Q: The target is a histidine-containing phosphotransfer protein from Brassicaceae: MTAFYEFIINIRERPDNVDFKQVDSGVHQLKGSSSSVGARRVKNVCISFKECCDVQNREGCLRCLQQVDYEYKMLKTKLQDLFNLEKQILQAGGTIPQVDIN

The starting minibinder is: MEEEEEEEESERKRGGKRSPKVEKLIELFIKLAKRFFEFNNDGPDDPDEDEVFLEFFLVPVEKSGSDKALKFLDKQVDNLIKKLLKIDVDN

Folding the sequences together gives this model.
Amino acid sequence: MTAFYEFIINIRERPDNVDFKQVDSGVHQLKGSSSSVGARRVKNVCISFKECCDVQNREGCLRCLQQVDYEYKMLKTKLQDLFNLEKQILQAGGTIPQVDIN
Amino acid sequence: MEEEEEEEESERKRGGKRSPKVEKLIELFIKLAKRFFEFNNDGPDDPDEDEVFLEFFLVPVEKSGSDKALKFLDKQVDNLIKKLLKIDVDN
């Protein structure tokens, strides 16, 4: 997270023009990918991200990219926590339970 | 009292009953899995999206499906970062 945040700050200070067509294409792909695995929070950020691309809002795109990174890292952390518990259960001689969401 | 301790210890060794350690780990696993599902429940209800999320991330974590989903998303996020920063896409 810290290295990514520093990287974003460095890019914001560049006198660059963003290729909004290329970014929009990438956001569209991420939106589809996140939807195909049911990652709703990432998909929802992609919706806002595309709105920023549509109006060529450079700072909005950078904020949305930061939010995508955050939401993806949260997904990863939560799944890693479940992986760690699964391993501990198996090492202790147990079996992985079915989870009743309803 | 001493009979309860002896019985519990014996059952753990034979594996006929879950140990107190296993029971606590399972309880925590279920709790975190439910919180993870609710974490993902952002915005309007979408039962199809809920079903896909459950299948990829919560139906036994040991399945390679959830690992594949994370690798897939990781690649897409990395590609998006490179496009926004005009860095060459890693092939």

A: All structures and binding effects discussed here are computed predictions, not measurements.

Q: Binder Leu84 sits against target Val18, Val23, Cys61, Leu62 and Leu65. After Leu84 to Asn, does the binder attach better?

A: No, it is predicted to attach about as before, so the starting design stays. Asn84 has no lasting contact, and the contacts don't explain why leaving this hydrophobic patch costs so little.

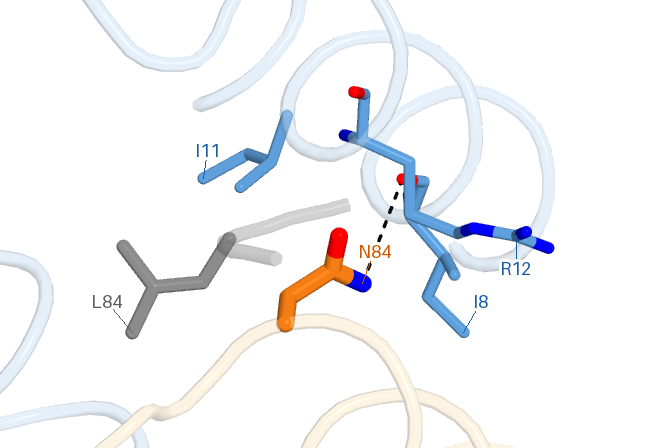
Leu84 to Asn near target Ile8, Ile11 and Arg12, with the old binder overlaid on the new pose (old side chain gray, new orange, target blue). In every panel, a dashed line is a polar contact in that particular model; some don't hold up in repeat predictions, and the text doesn't count them.

Q: Binder Phe37 touches target Ile101, Phe57 touches Val37 and Leu79, and Gly43 has no steady partner. How do Phe37 to Ile, Gly43 to Phe and Phe57 to Leu change affinity?

A: Predicted affinity falls. Phe43 reaches target Arg40 and Arg41, but Ile37 loses contact and Leu57 moves to Leu82. The lost aromatic packing may outweigh the gain.

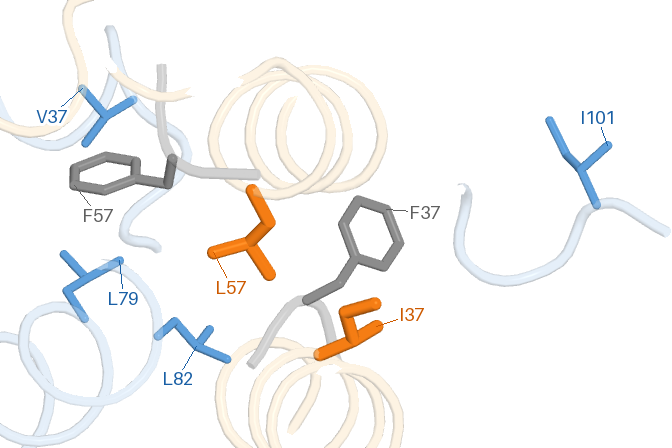
Phe57 to Leu and Phe37 to Ile, with target Val37, Leu79, Leu82 and Ile101.

Q: Binder Asp46 hydrogen-bonds through its backbone to target Arg40, and Leu73 lies against Ser33, Ser34, Val37 and Tyr72. Asp46 to Glu with Leu73 to Ile: keep or toss?

A: Toss; predicted binding worsens. Glu46 only grazes target Arg40, and Ile73 loses the serines. Either could be responsible.

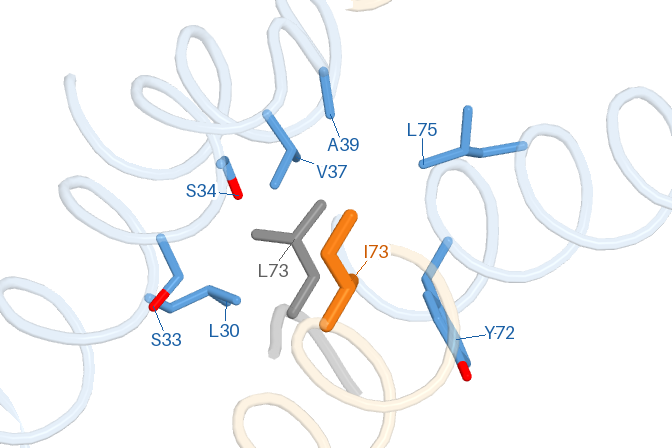
Leu73 to Ile, with target Ser33, Ser34, Val37 and Tyr72.

Q: Phe36, in the binder's second helix, contacts target Leu75, Lys78, Leu79 and Leu82. Is Phe36 to Ile likely to strengthen binding?

A: Yes, likely, and this becomes the best design so far. Ile36 keeps target Lys78, Leu79 and Leu82, while binder Phe39 picks up Leu75 and Leu32 gains Asp81 and Leu82. A smaller hydrophobic side chain may let its neighbors settle closer.

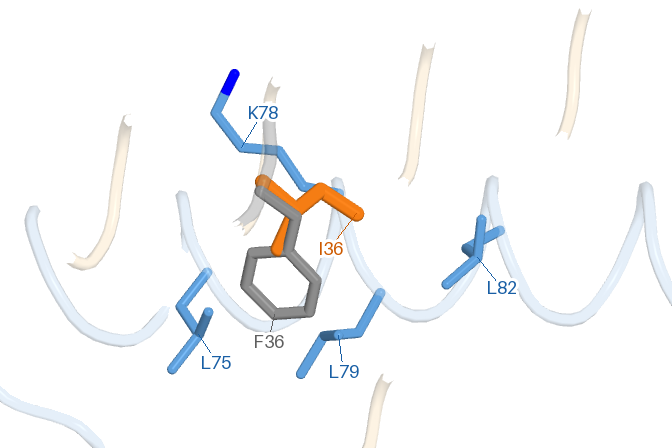
Phe36 to Ile, with target Leu75, Lys78, Leu79 and Leu82.

Q: Might Leu73 to Arg, replacing the binder's contact with target Ser33, Ser34, Val37 and Tyr72, bind more poorly?

A: Yes, poorer binding is expected. Arg73 keeps target Tyr72 and forms a salt bridge with Asp69, which apparently cannot repay the packing lost on the serines and Val37.

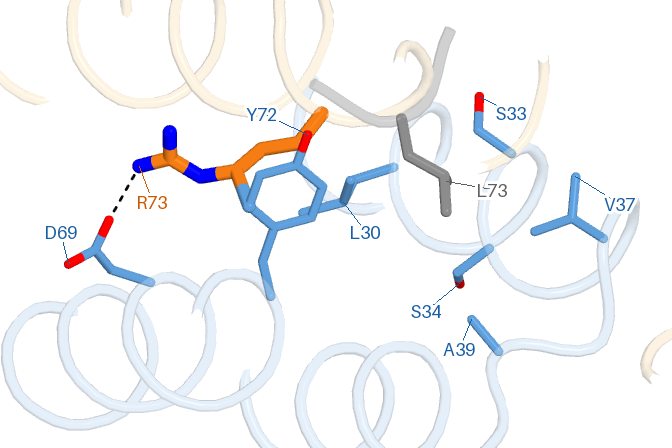
Leu73 to Arg, with target Ser33, Ser34, Val37, Asp69 and Tyr72.

Q: Binder Pro44 brushes target Arg40, and Phe53 rests on Gly38 and Leu75. Would Pro44 to Ile with Phe53 to Met be worth keeping?

A: No, predicted binding declines. Ile44 gains a backbone hydrogen bond to target Arg40, but Met53 makes only glancing contacts and binder Asp42 loses its bonds to Asn44. A flat ring may cover the target's glycine better, though the loop mutation could also matter.

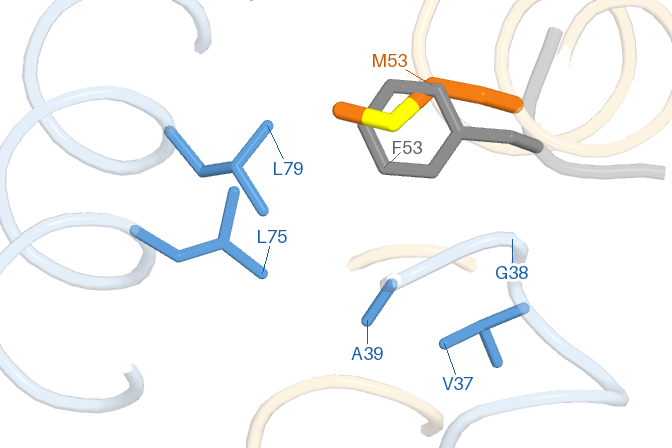
Phe53 to Met, with target Val37, Gly38, Leu75 and Leu79.

Q: Binder Asp42 forms a salt bridge with target Arg41, Glu49 with Arg40 and Lys43, and Asp74 with Lys76. Do Asp42 to Arg, Glu49 to Asn and Asp74 to Ser improve attachment?

A: No, the variant is predicted to attach less well. Asn49 hydrogen-bonds to target Gly38 and Ser74 to Tyr72, but those salt bridges vanish and Arg42 scarcely meets Arg40. This positive surface probably prefers acidic partners.

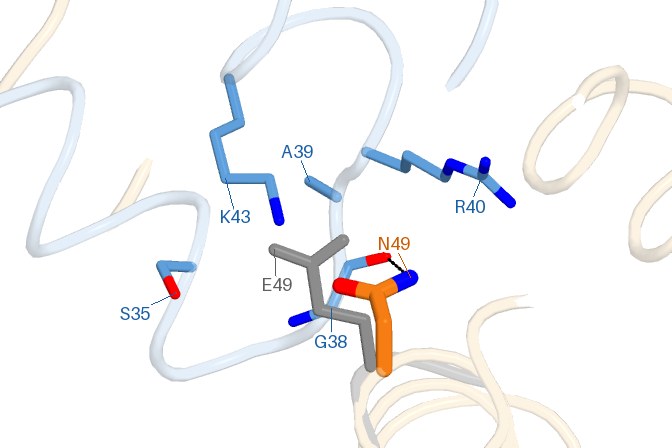
Glu49 to Asn, with target Gly38, Arg40 and Lys43.

Q: Binder Val22 touches target Ala92 and Gly94, and Leu54 touches Ile101. What do Val22 to Thr and Leu54 to Met do to affinity?

A: Predicted affinity rises, and both join Ile36 in the best design so far. Thr22 touches its partners more lightly and Met54 stays on target Ile101, so the contacts leave the gain unexplained.

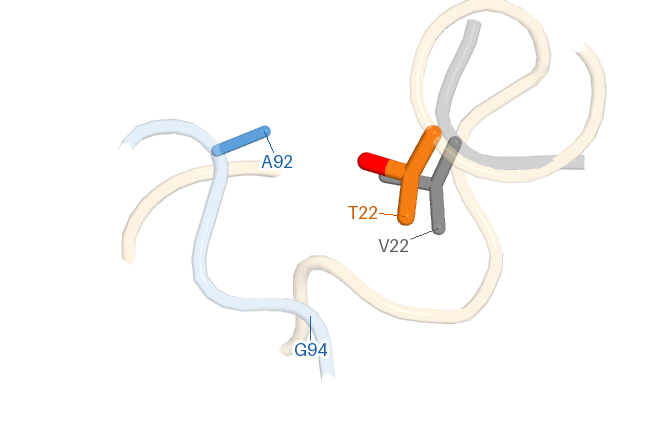
Val22 to Thr, with target Ala92 and Gly94.

Q: Leu80, in the binder's fourth helix, meets target Gly26, Val27, Phe49 and Leu65. Leu80 to Ala: keep or toss?

A: Toss; modelled binding worsens. Ala80 reaches only target Leu30, and its methyl group is probably too short to fill this hydrophobic site.

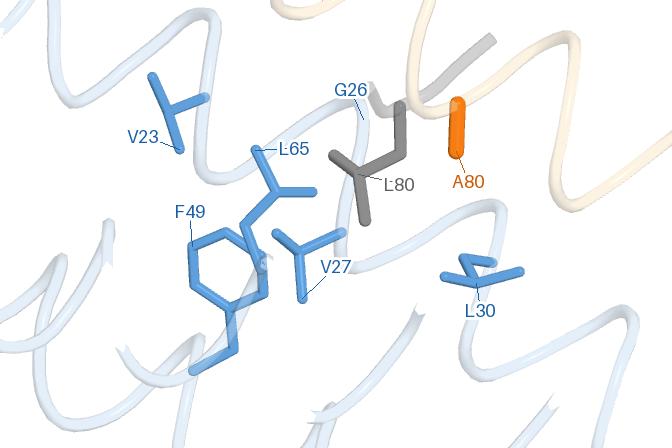
Leu80 to Ala, with target Gly26, Val27, Leu30, Phe49 and Leu65.

Q: Binder Val52 and Phe57 both touch target Val37, and Phe57 also touches Leu79. Are Val52 to Ile and Phe57 to Tyr likely to strengthen binding?

A: No, they probably weaken it greatly. Ile52 adds target Gly38, while Tyr57 trades packing on Val37 for a hydrogen bond to its backbone. Crowding or a buried hydroxyl could be the cost.

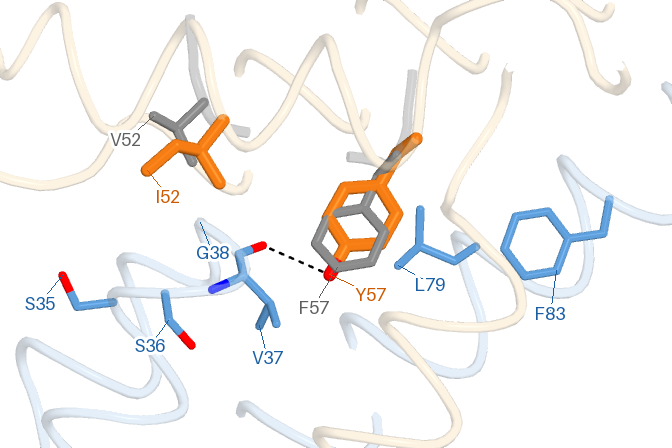
Phe57 to Tyr and Val52 to Ile, with target Val37, Gly38 and Leu79.

Q: Binder Ile26 leans on target Ile89 and Pro97. Might Ile26 to Ala bind more poorly?

A: No; binding should be similar, and Ile26 stays. Ala26 retains target Pro97, and binder Thr22 settles onto Ala92 and Gly94, perhaps compensating.

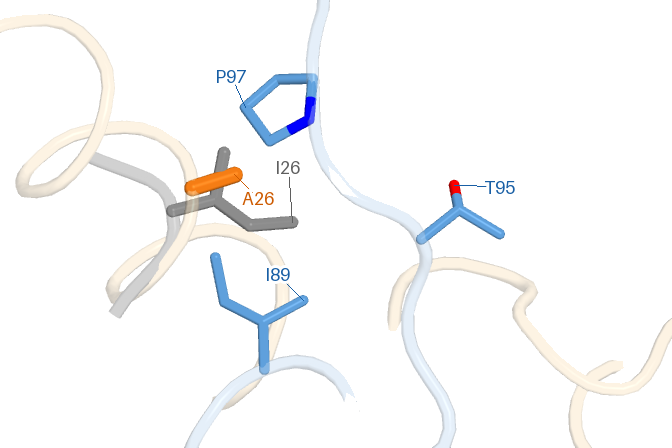
Ile26 to Ala, with target Ile89, Thr95 and Pro97.

Q: Binder Phe53 covers target Gly38 and Leu75, and Leu73 meets Ser33, Ser34, Val37 and Tyr72. Would Phe53 to Tyr with Leu73 to Phe be worth adopting?

A: No, predicted binding declines sharply. Phe73 adds target Ala39 but loses Ser34, Tyr53 hardly reaches Gly38, and the binder shifts, losing some loop contacts. Extra bulk at either position may force that shift.

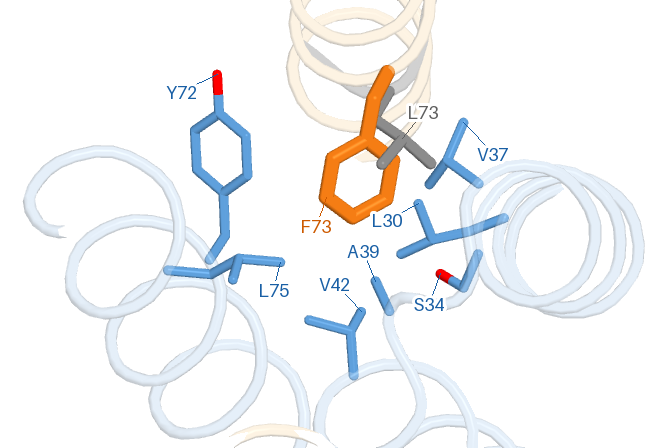
Leu73 to Phe, with target Ser34, Val37, Ala39 and Tyr72.

Q: Binder Ile36 contacts target Lys78, Leu79 and Leu82. Does Ile36 to Val make it attach better?

A: No, it is predicted to attach less well. Val36 keeps only target Lys78. Isoleucine seems the best size of those tried, compact yet able to reach the leucines.

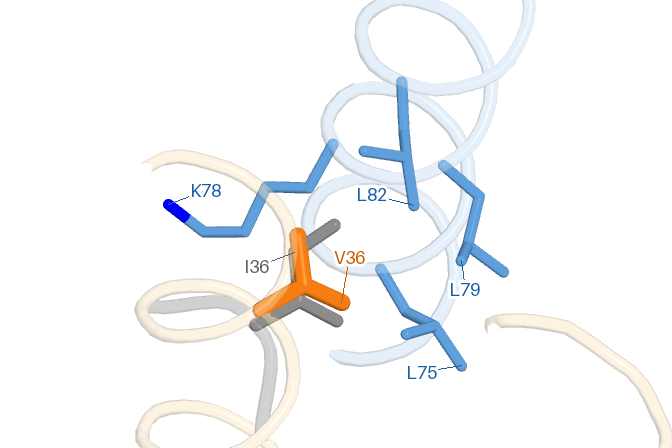
Ile36 to Val, with target Lys78, Leu79 and Leu82.

Q: Binder Phe29 spans target Leu82, Leu85, Glu86, Ile89, Ile96, Pro97 and Val99. Val77 touches Leu30, Val68 and Tyr72, and Ile81 touches Phe4 and Leu65. How do Phe29 to Leu, Val77 to Ile and Ile81 to Ala change affinity?

A: Predicted affinity rises, and all three enter the best design so far. Leu29 gives up target Ile96 and Val99, Ile77 keeps its partners, Ala81 keeps Leu65, and binder Leu80 gains Val23. The helices may seat better, but no single mutation can be credited.

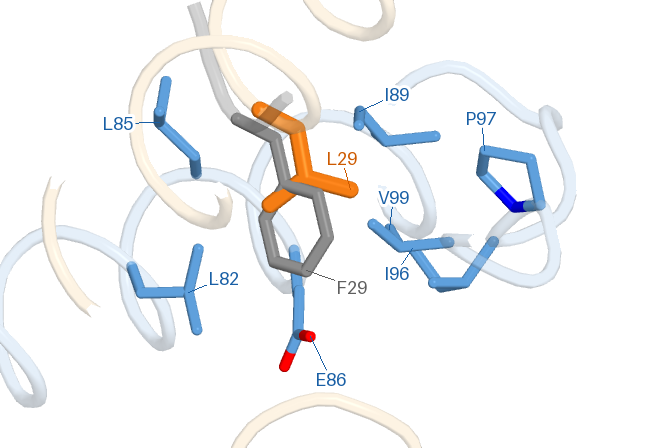
Phe29 to Leu, with target Leu82, Leu85, Ile89, Ile96, Pro97 and Val99.

Q: Binder Leu84 still occupies its hydrophobic patch, now including target Phe49, while Val89 has no steady partner. Leu84 to Asn with Val89 to Leu: keep or toss?

A: Toss; computed binding worsens. Asn84 meets target Phe7 and Gln22 and hydrogen-bonds to the Val23 backbone, while Leu89 finds no partner. Asn84 alone was neutral earlier, so the cost may depend on the intervening mutations or on Leu89.

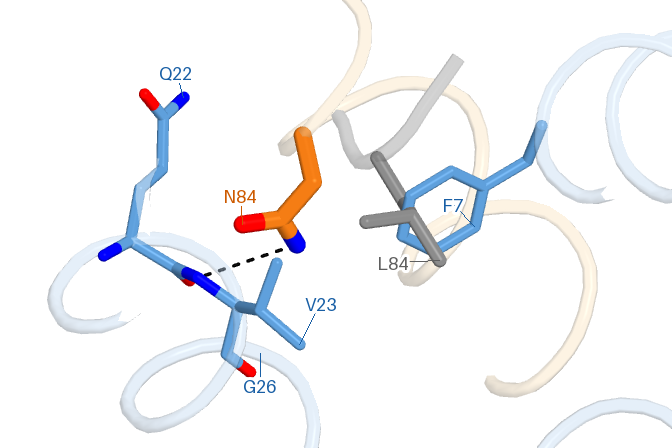
Leu84 to Asn with target Phe7, Gln22, Val23 and Gly26, the old binder overlaid on the new pose.

Q: Binder Phe39 contacts target Arg41, Met74, Leu75 and Lys78, Val61 now has no steady partner, and Leu73 touches Ser33, Ser34 and Tyr72. Are Phe39 to Trp, Val61 to Tyr and Leu73 to Met likely to strengthen binding?

A: No, they are probably neutral, and none is carried forward. Trp39 keeps the same partners, Tyr61 reaches target Phe83 and Glu86, and Met73 swaps Ser33 for Leu30. These may be tolerated individually, or their effects may cancel.

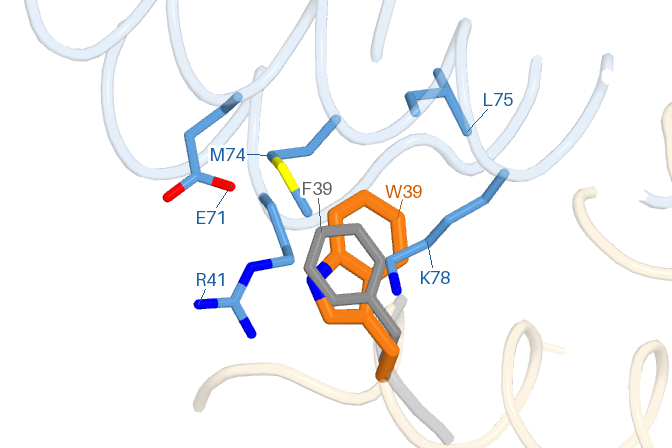
Phe39 to Trp, with target Arg41, Met74, Leu75 and Lys78.

Q: Binder Phe53 sits on target Gly38 and Leu75, and Leu85 on Ile8, Ile11 and Leu65. Might Phe53 to Asn with Leu85 to Phe bind more poorly?

A: Yes, far poorer binding is expected. Asn53 makes only a backbone hydrogen bond to target Ser35, and Phe85 trades the isoleucines for Leu62. Lost hydrophobic packing at either site could explain it.

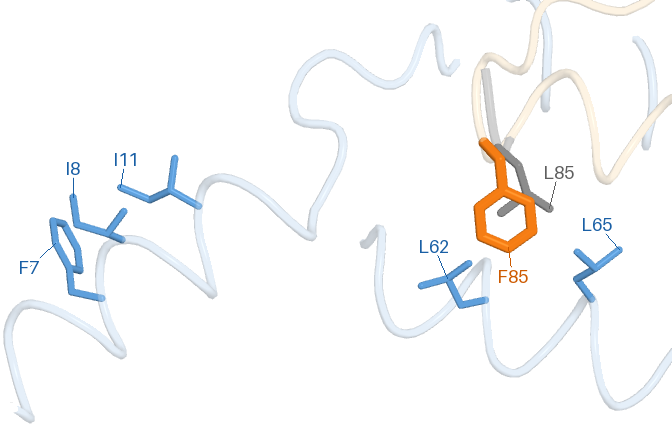
Leu85 to Phe, with target Ile8, Ile11, Leu62 and Leu65.

Q: Would Leu73 to Ser be worth keeping, where the binder touches target Ser33, Ser34 and Tyr72?

A: No, predicted binding drops steeply. Ser73 merely grazes target Tyr72. Although these partners carry hydroxyls, the site seems to need a medium-sized nonpolar side chain.

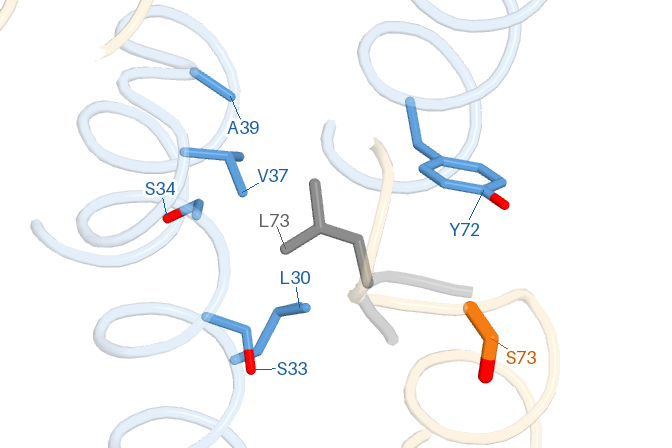
Leu73 to Ser, with target Ser33, Ser34 and Tyr72.

Q: Which design is best overall?

A: The one with Thr22, Leu29, Ile36, Met54, Ile77 and Ala81, predicted with a confident interface to bind far better than the start: MEEEEEEEESERKRGGKRSPKTEKLIELLIKLAKRIFEFNNDGPDDPDEDEVFMEFFLVPVEKSGSDKALKFLDKQIDNLAKKLLKIDVDN

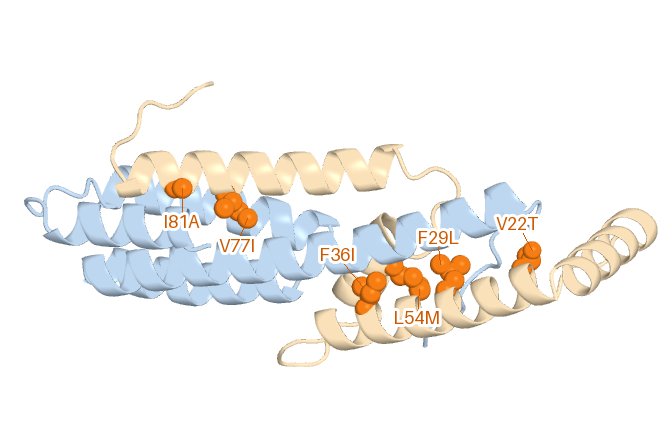
The final complex, with the target pale blue, the binder pale orange and mutated side chains as orange spheres.

Q: What does this target want from a binder?

A: The predictions favor hydrophobic side chains of closely matched size. Single mutations support binder Ile36 against target Leu79 and Leu82, Leu73 against Ser33, Ser34 and Tyr72, and Leu80 against Val27 and Phe49. Binder Leu29, Ile77, Leu84 and Leu85 extend this packing, though their individual value is less certain, and position 26 tolerates alanine.

Combined mutations suggest keeping binder Phe53 and Phe57 over target Gly38 and Val37, and acidic residues such as Asp42 and Glu49 facing target Arg40, Arg41 and Lys43. The predictions argue against shortening binder Ile36 or Leu80, putting arginine or serine at 73, or assuming that a new hydrogen bond or salt bridge will repay lost packing.